# Design review: a minibinder for a Halobacteroidaceae acyltransferase

The target is a lauroyl/myristoyl acyltransferase from Halobacteroidaceae.

Target sequence: MQKRLKYYIFRFGKWLAKVLPIQVSYYLASGLGNLLFYLVKDRRELGIKNIKLALDYSQEEAYKLTKDVFKELAFKFIEIFRLEKWNKEDFNHRITVEGLDNLEKAYEQGQGIVLFTGHLGNWELLGIYLSWLGYPVNAIAKEQRSDLITEELWQLREIHGAKIFNRKQVKSSFKALLKKELLVILGDQDAHQAGEFVQFFHRLASTPKGPAVLAQKAQSLILPIYMIREGIDNYSLVVEEPLQLTQDASRDERKKVLQKLTTSLEEKIREYPDQWLWLHRRWKTDPSKEDEQ

Starting binder sequence: MKEELMEELGLSEEEFEEMYEDFREMMKELIEISPELAFKIIDIFKDFFSKYAGKYKKQFDLLFKFIYEEYEELKQ

Predicted starting complex, target first:
């Protein structure tokens, strides 16, 4: 009963987001984001704390930015729901690419690419757009395809041919790189004790090793890339210069690459601070505790 | 009225027919499960939207008038 209720609330909300004019949908999404900001106390307090420590904001500044983060999250979901309405002209006019040469040249090398990004801007649209452009896109999702709602989200991600793997499908992810394809990795969430500690907003943060380890093993390039929201249904895809690790690169060399990637993300977050998912325990793992494991 | 709704929502004839069929299919499924569940879901969204309609009250009122009329028709 409750799972069916959640599913039909989701379907009805998605339908409303598509049928309403975009301006109306945005207005209502802003209201929903504001409402959730007040209702979800634990996430609100986490966001405020993270912002204060990372940006040296006052309590009032962090409170205001956290509210904007909730609104931006609601906007991303409305835009993703409406993506089914996008035709060829919409993709061509609503997304501007900065650094397209970096992507094209990296792909032409034929070594496969690790696309490094974070939960910044509209990260869901990033893989969808690249697959629409014709690139062989692969991505890893944390959630499982276990119910009707998650099934719809996976179908949306695959709408233009991207392949989505569960986190447990590490071999399939690596095989994509060996086939010289693109692998999207979101590298900005806590990786527990098994992660690599790098500086992120002046604090050590446990960071997924995958971008460096997989790229080294496959001899693929690593390309920092972000889908930034510029306005209503308007985006910039920002593609930075590629990084590479030699086959014999040490752990220290891999750590330096992870630091560069994390610094790249940090700089983008400073430009668009309301678009990063501050509502996650990014600094949860204590670097002062056991790091020999 | 269909024409008035299309104008206020900015939908072409093709877009409206597509959205209308999606709506009817979903609503028929909901009503087969429970007409009361279907009504509750509509009412939750109406209550939320009425609080936040603002300058878009006309679009909101027209859309939900249409939604309730279709619900009553399909419930029969």
């Amino acid at each position: 009963m409750q799972k069916r209720l959640k599913y039909y609330i989701f379907r009805f909300g998605k339908w409303l987001a598509k049928v309403l004019p975009i301006q109306v949908s945005y207005y209502l999404a802003s209201g929903l984001g504001n409402l959730l900001f007040y209702l979800v106390k634990d996430r609100r307090e986490l966001g405020i704390k993270n912002i204060k420590l990372a940006l040296d904001y006052s309590q009032e500044e962090a409170y205001k930015l956290t509210k904007d983060v909730f609104k931006e999250l609601a906007f991303k979901f409305i835009e993703i729901f409406r993506l089914e309405k996008w035709n060829k002209e919409d993709f061509n006019h609503r997304i501007t690419v900065e650094g397209l040469d970096n992507l094209e040249k990296a792909y032409e090398q034929g070594q496969g690419i690790v696309l490094f990004t974070g939960h910044l801007g509209n990260w869901e649209l990033l893989g969808i757009y690249l697959s629409w452009l014709g690139y062989p896109v692969n991505a890893i999702a944390k959630e499982q395809r276990s119910d009707l709602i998650t099934e719809e989200l996976w179908q949306l991600r695959e709408i233009h041919g991207a392949k989505i793997f569960n986190r447990k499908q590490v071999k399939s992810s690596f095989k994509a790189l060996l086939k010289k394809e693109l692998l999207v990795i979101l590298g900005d969430q806590d990786a527990h004790q098994a992660g690599e500690f790098v500086q992120f907003f002046h604090r050590l943060a446990s960071t997924p090793k995958g971008p460096a380890v997989l790229a080294q093993k496959a001899q693929s390039l690593i390309l920092p890339i972000y889908m930034i929201r510029e306005g209503i249904d308007n985006y910039s895809l920002v593609v930075e210069e590629p990084l590479q690790l030699t086959q014999d690169a040490s752990r220290d060399e891999r750590k330096k690459v992870l630091q560069k990637l994390t610094t790249s993300l940090e700089e983008k977050i400073r430009e668009y601070p309301d678009q990063w998912l501050w509502l996650h325990r990014r600094w949860k793992t204590d670097p002062s505790k056991e790091d020999e494991q | 009225m269909k024409e008035e709704l299309m104008e206020e929502l900015g939908l072409s004839e093709e877009e409206f027919e597509e959205m209308y069929e999606d709506f009817r299919e979903m609503m028929k499924e909901l009503i087969e499960i429970s007409p009361e569940l279907a009504f509750k879901i509509i009412d939750i969204f109406k209550d939320f939207f009425s609080k936040y309609a603002g300058k878009y009250k006309k679009q909101f009122d027209l859309l939900f008038k249409f939604i309730y009329e279709e619900y009553e028709e399909l419930k029969q």

All structures and binding outcomes described here are computational predictions, not measurements.

## Step 1: E7R/Y52V

Binder E7, in helix 1, has no lasting contact with the target, while Y52 in helix 3 rests on target G31. The pair of changes is predicted to boost binding, and the variant becomes the working design.

R7 also stays free of the target, and V52 meets target L28. The smaller aliphatic side chain may fit this leucine-rich surface better, although neither change is tested alone.

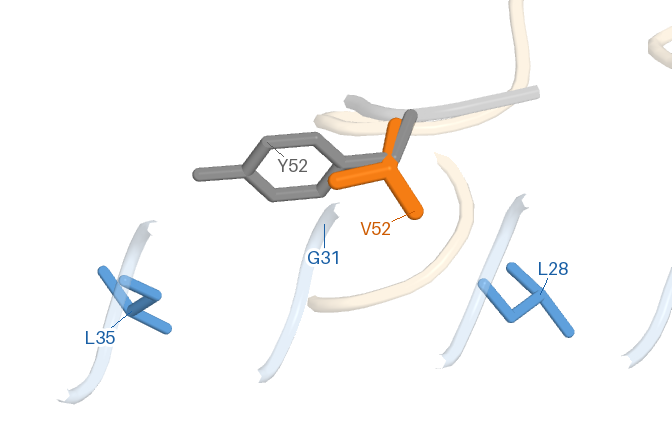
Y52V, with the old side chain in gray, the new one in orange and target L28, G31 and L35 in blue. Throughout, dashed lines are the polar contacts of just the one model drawn; the text goes by what most predictions agree on, which may be fewer bonds.

## Step 2: F23N

Binder F23, in helix 2, lies against target F12 and W15. Predicted affinity is far lower with asparagine, so F23 stays.

The variant cannot be placed reliably on the target. A small polar amide is probably a poor substitute for a ring that covers aromatic neighbours.

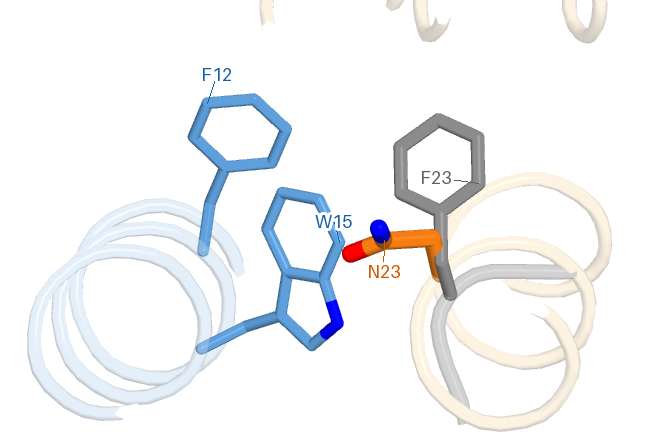
F23N overlaid on the earlier design's pose, beside target F12 and W15.

## Step 3: F49W/A53V/Y56M

In binder helix 3, F49 contacts target L16 and L28, and A53 grazes target Y27. Binder Y56, in the following loop, meets target V24 and Y27. Together the changes are predicted to diminish binding sharply and are dropped.

No dependable binding mode emerges. Tryptophan or valine may crowd the interface, or methionine may fail to replace the tyrosine ring, but these effects cannot be separated.

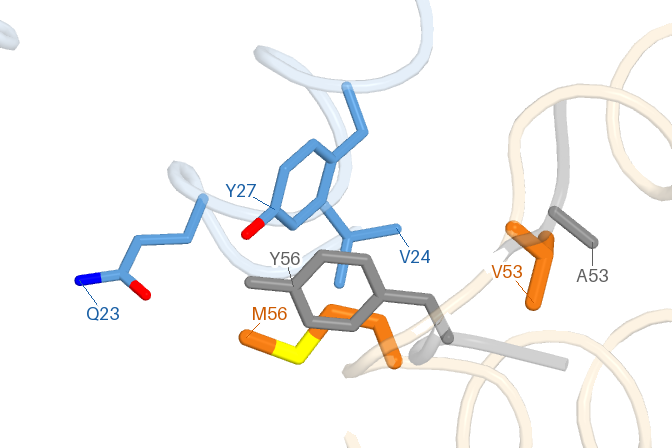
Y56M and A53V near target Q23, V24 and Y27.

## Step 4: L30Y/K40E

Binder L30, in helix 2, touches target Y8, while K40 in helix 3 has no regular partner on the target. Predicted affinity is about the same, and the working design stands.

Y30 contacts target Y8 and R11 and hydrogen-bonds to the Y8 backbone. Binder M27 and L37 gain contacts, but M26 and E29 lose theirs with target Y8, including a hydrogen bond from E29. The gains and losses appear to cancel.

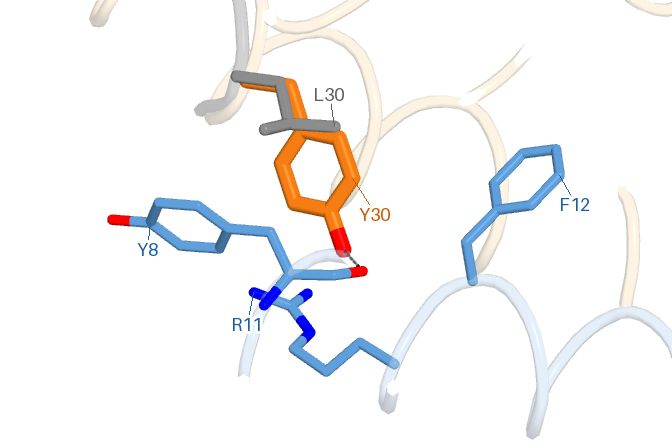
L30Y with target Y8, R11 and F12.

## Step 5: D22E

Binder D22, in helix 2, sits against target W15. Lengthening it to glutamate is predicted to boost binding, and the change is kept.

E22 still meets W15 and adds a salt bridge to target K18. Since the charge is unchanged, the benefit likely comes from reach: the extra methylene can bring the carboxylate to the lysine.

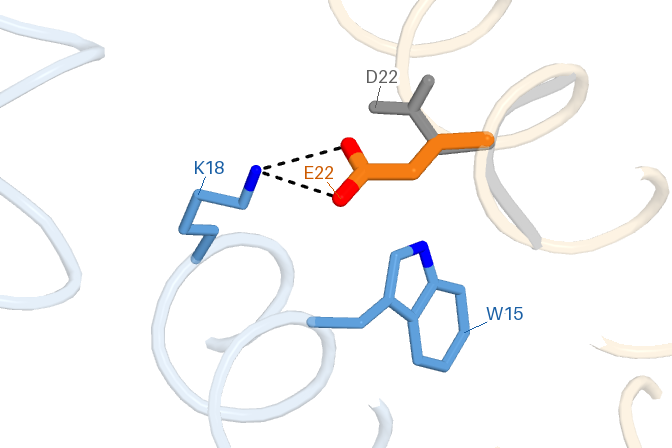
D22E with target W15 and K18.

## Step 6: L30E/I41V

Binder L30 contacts target Y8, and I41 in helix 3 nestles among target L5, Y8, I9 and F12. The variant's predicted affinity is much lower, and it is set aside.

E30 stays on Y8 and forms a salt bridge with target R11, while V41 no longer reaches L5, which binder L37 picks up. Binder F23 loses target F12, and binder E29 loses Y8. Looser hydrophobic packing may outweigh the new charge pair, though either change could be responsible.

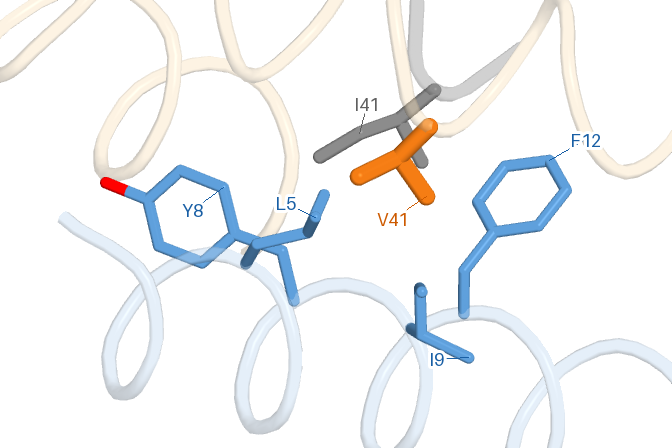
I41V among target L5, Y8, I9 and F12.

## Step 7: I33E

Binder I33, in helix 2, leans on target Y8. Glutamate leaves predicted binding essentially unchanged and is not adopted in this step.

E33 exchanges that contact for a salt bridge with target R4, while binder F23 and M26 lose touch with target F12 and Y8, respectively. This looks like an even trade of packing for charge pairing.

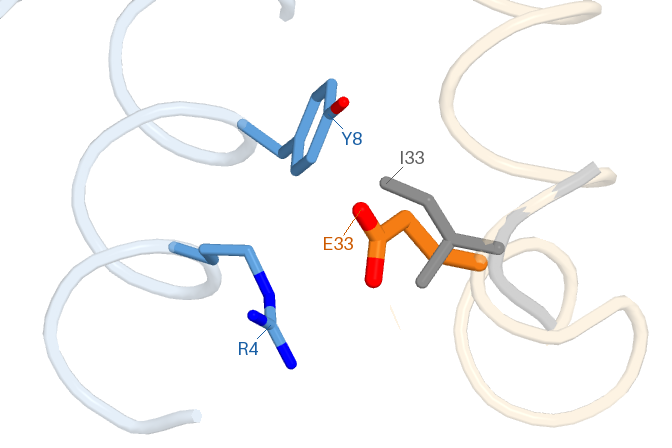
I33E with target R4 and Y8.

## Step 8: E29I/A53Y

Binder E29, in helix 2, lies against target Y8, hydrogen-bonds to it and forms a salt bridge with target R11. Binder A53 only brushes target Y27. Predicted affinity falls steeply, so neither change is retained.

The modelled complex is too uncertain to show new contacts. Isoleucine cannot make glutamate's polar interactions, and tyrosine may be too bulky at position 53; either could account for the loss.

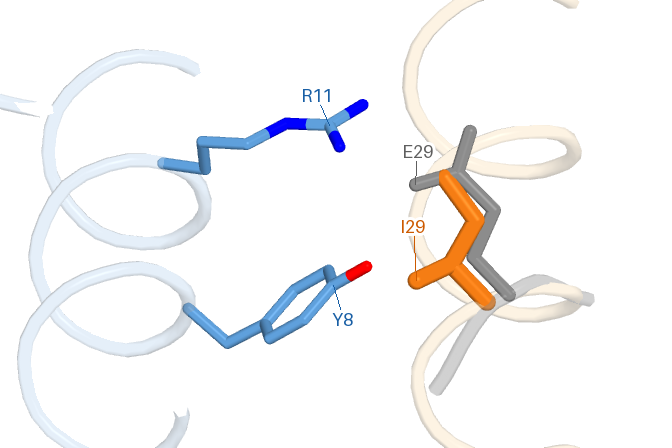
E29I overlaid on the earlier design's pose, beside target Y8 and R11.

## Step 9: I33E/F49A/F66W

Binder I33 touches target Y8, binder F49 touches target L16 and L28, and F66 in binder helix 4 makes no consistent target contact. Predicted affinity is higher, and all three changes enter the working design.

E33 again pairs with target R4, A49 only skims L28, and W66 reaches target W15. Binder M27 gains target F12, and binder F48 gains target L28 and G31, while binder F23, M26 and F45 shed some packing. Because I33E alone makes little difference, the gain probably involves the larger ring at 66, the room freed at 49, or the combination.

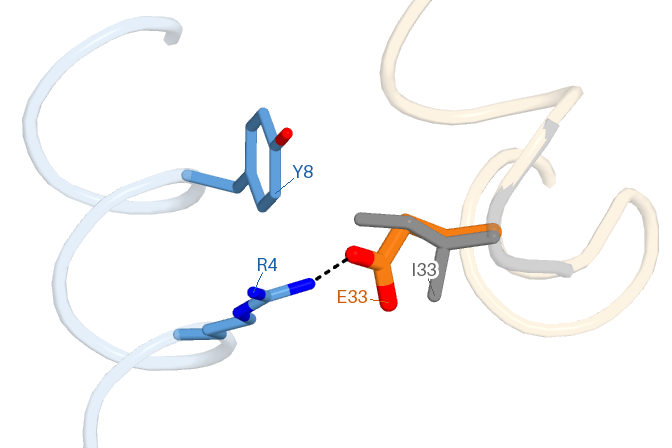
I33E, as part of the triple change, with target R4 and Y8.

## Step 10: M19E/F48V/F64A

Binder M19, in helix 2, makes a backbone hydrogen bond to target W15 and contacts target K18, V19 and K85. Binder F48 spans target L28, G31, L32 and L35, and F64 in helix 4 meets target F12. The set is predicted to diminish binding greatly and is discarded.

E19 keeps most of methionine's contacts, but V48 retains only a glancing touch on L32, and A64 comes away from the target. Packing shifts elsewhere, with both gains and losses. Removing the aromatic rings is the likeliest cause, though no change is isolated.

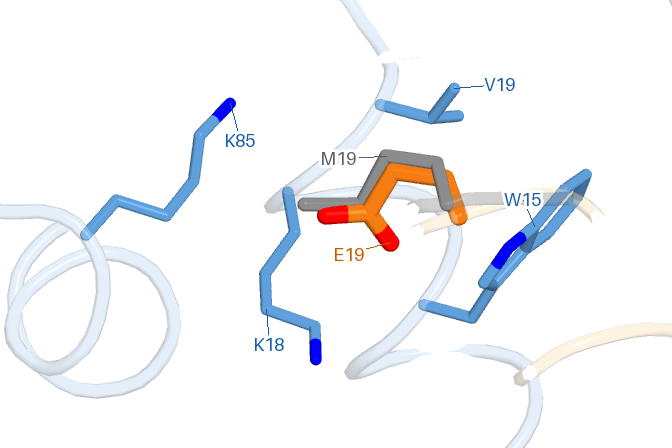
M19E with target W15, K18, V19 and K85.

## Step 11: E22D/E33I

Binder E22 contacts target W15 and pairs with K18, despite lying near the like-charged target E84. Binder E33 pairs with target R4. Restoring both starting residues gives far lower predicted affinity, so the glutamates remain.

The variant has no well-defined position on the target. Earlier designs tolerate D22 and I33 together, which suggests that the salt bridges matter more once F49A/F66W is present.

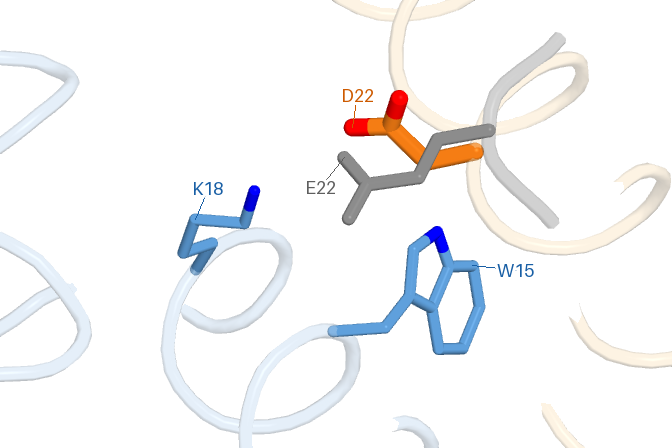
E22D overlaid on the earlier design's pose, beside target W15 and K18.

## Step 12: L30E/F60V

Binder L30 rests on target Y8, and F60 in helix 4 contacts target L20, V24 and L28. This combination is predicted to boost binding and is carried forward.

E30 keeps Y8 and forms a salt bridge with target R4, while V60 retains only L28. Binder V52 takes over from F48 in touching L28. In step 6, E30 pairs with R11 instead, so its value may depend on the surrounding sequence, or I41V may drive that earlier loss. The credit here cannot be divided between the changes.

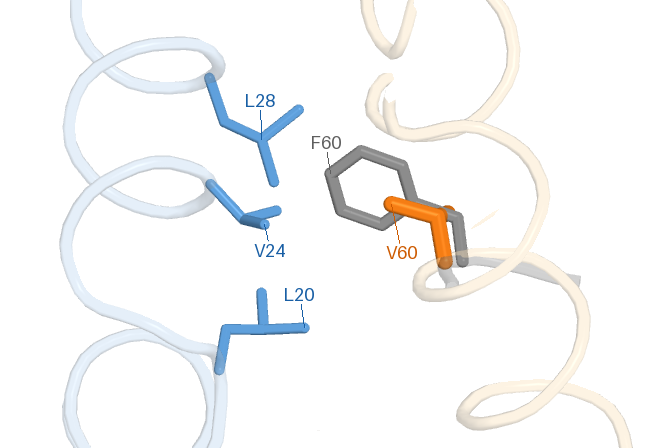
F60V with target L20, V24 and L28.

## Step 13: M19A/E30D

Binder M19 now contacts target W15 and V19, with its backbone hydrogen bond to W15, while binder E30 engages target R4 and Y8. Predicted affinity holds roughly level, and the working design is unchanged.

A19 loses the packing but keeps the hydrogen bond. D30 stays on Y8 and switches its salt bridge to target R11, and binder L37 also reaches Y8. The methionine side chain seems dispensable in this setting.

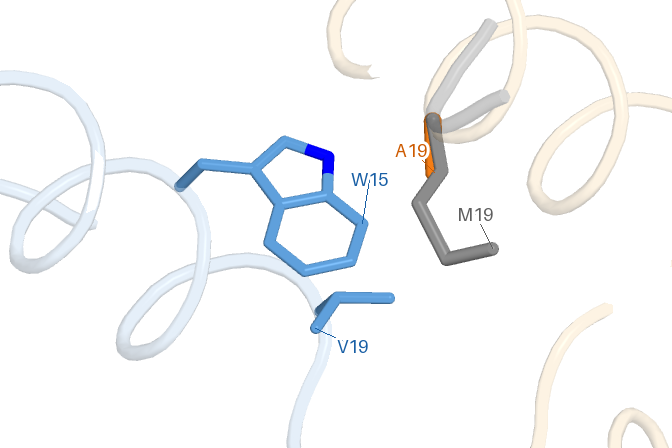
M19A with target W15 and V19.

## Step 14: L11F/I42Q

Binder L11, in a loop, lightly touches target V19, and I42 in helix 3 sits against target F12. A large drop in predicted affinity rules the pair out.

No reliable arrangement of the complex is found. Placing polar glutamine against F12 is a plausible cause, but the added bulk at position 11 may also contribute.

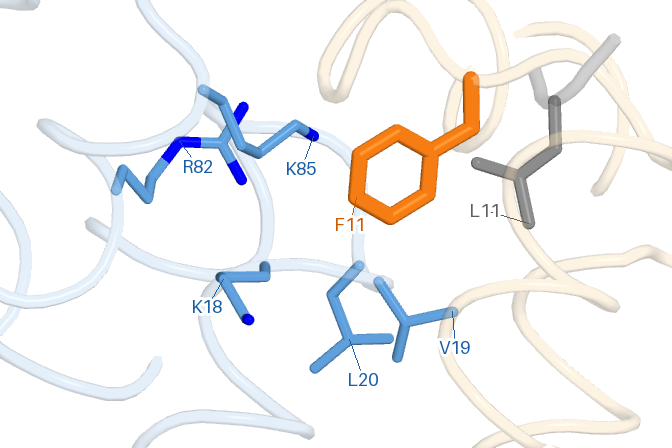
L11F overlaid on the earlier design's pose, near target K18, V19, L20, R82 and K85.

## Step 15: F45R

Binder F45, in helix 3, covers target I9, F12, G13 and L16. Arginine is predicted to diminish binding severely, and F45 is retained.

R45 hydrogen-bonds to the backbone of target Y8 but keeps only F12 of the former partners. Binder L37, I41 and F48 also lose contacts, although binder K55 gains target Y27. Target G13 probably leaves a nonpolar hollow that suits a phenyl ring much better than a charge.

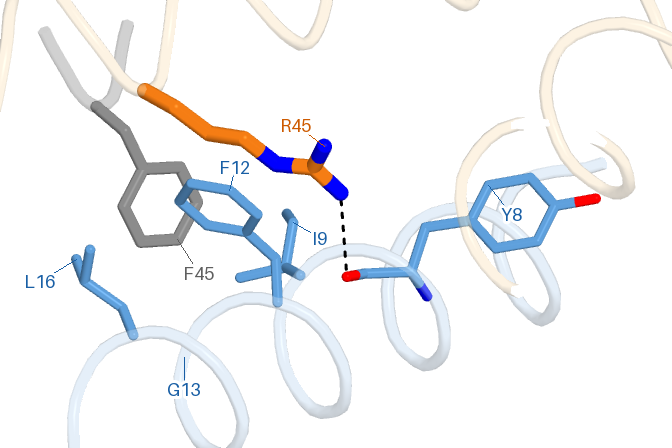
F45R with target Y8, I9, F12, G13 and L16.

## The final design

The best design is the one from step 12, whose predicted affinity is far higher than that of the start. It carries E7R/D22E/L30E/I33E/F49A/Y52V/F60V/F66W.

Final binder sequence: MKEELMRELGLSEEEFEEMYEEFREMMKEEIEESPELAFKIIDIFKDFASKVAGKYKKQVDLLFKWIYEEYEELKQ

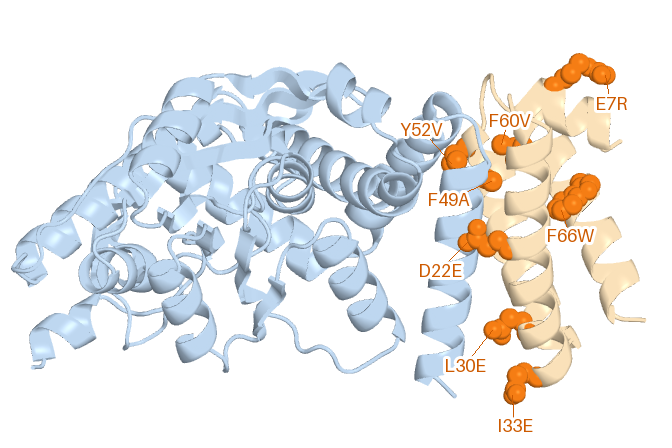
The final complex, with the target in pale blue, the binder in pale orange and side chains that differ from the start as orange spheres.

## What this target wants from a binder

The predictions favor a hydrophobic core over target I9, F12, G13, W15 and L16. Binder F23 and F45 have the clearest support, since each is tested alone. Combined changes also point to nonpolar I41 and I42 and aromatic F64 and W66 in this region, with F48 against target L32 and L35 and Y56 against target Y27. Around target L28, small side chains at binder positions 49, 52 and 60 all feature in improved designs.

Along the edge of that core, the predictions favor acidic residues on binder helix 2: E22 for target K18, E29 for target R11, and E30 and E33 for target R4. Glutamate is preferred at 22, while aspartate appears acceptable at 30.

They disfavor polar or charged replacements in the core, trimming F48 and F64 together, and combinations that add bulk at 49 or 53. A new salt bridge that costs packing is not in itself expected to boost binding.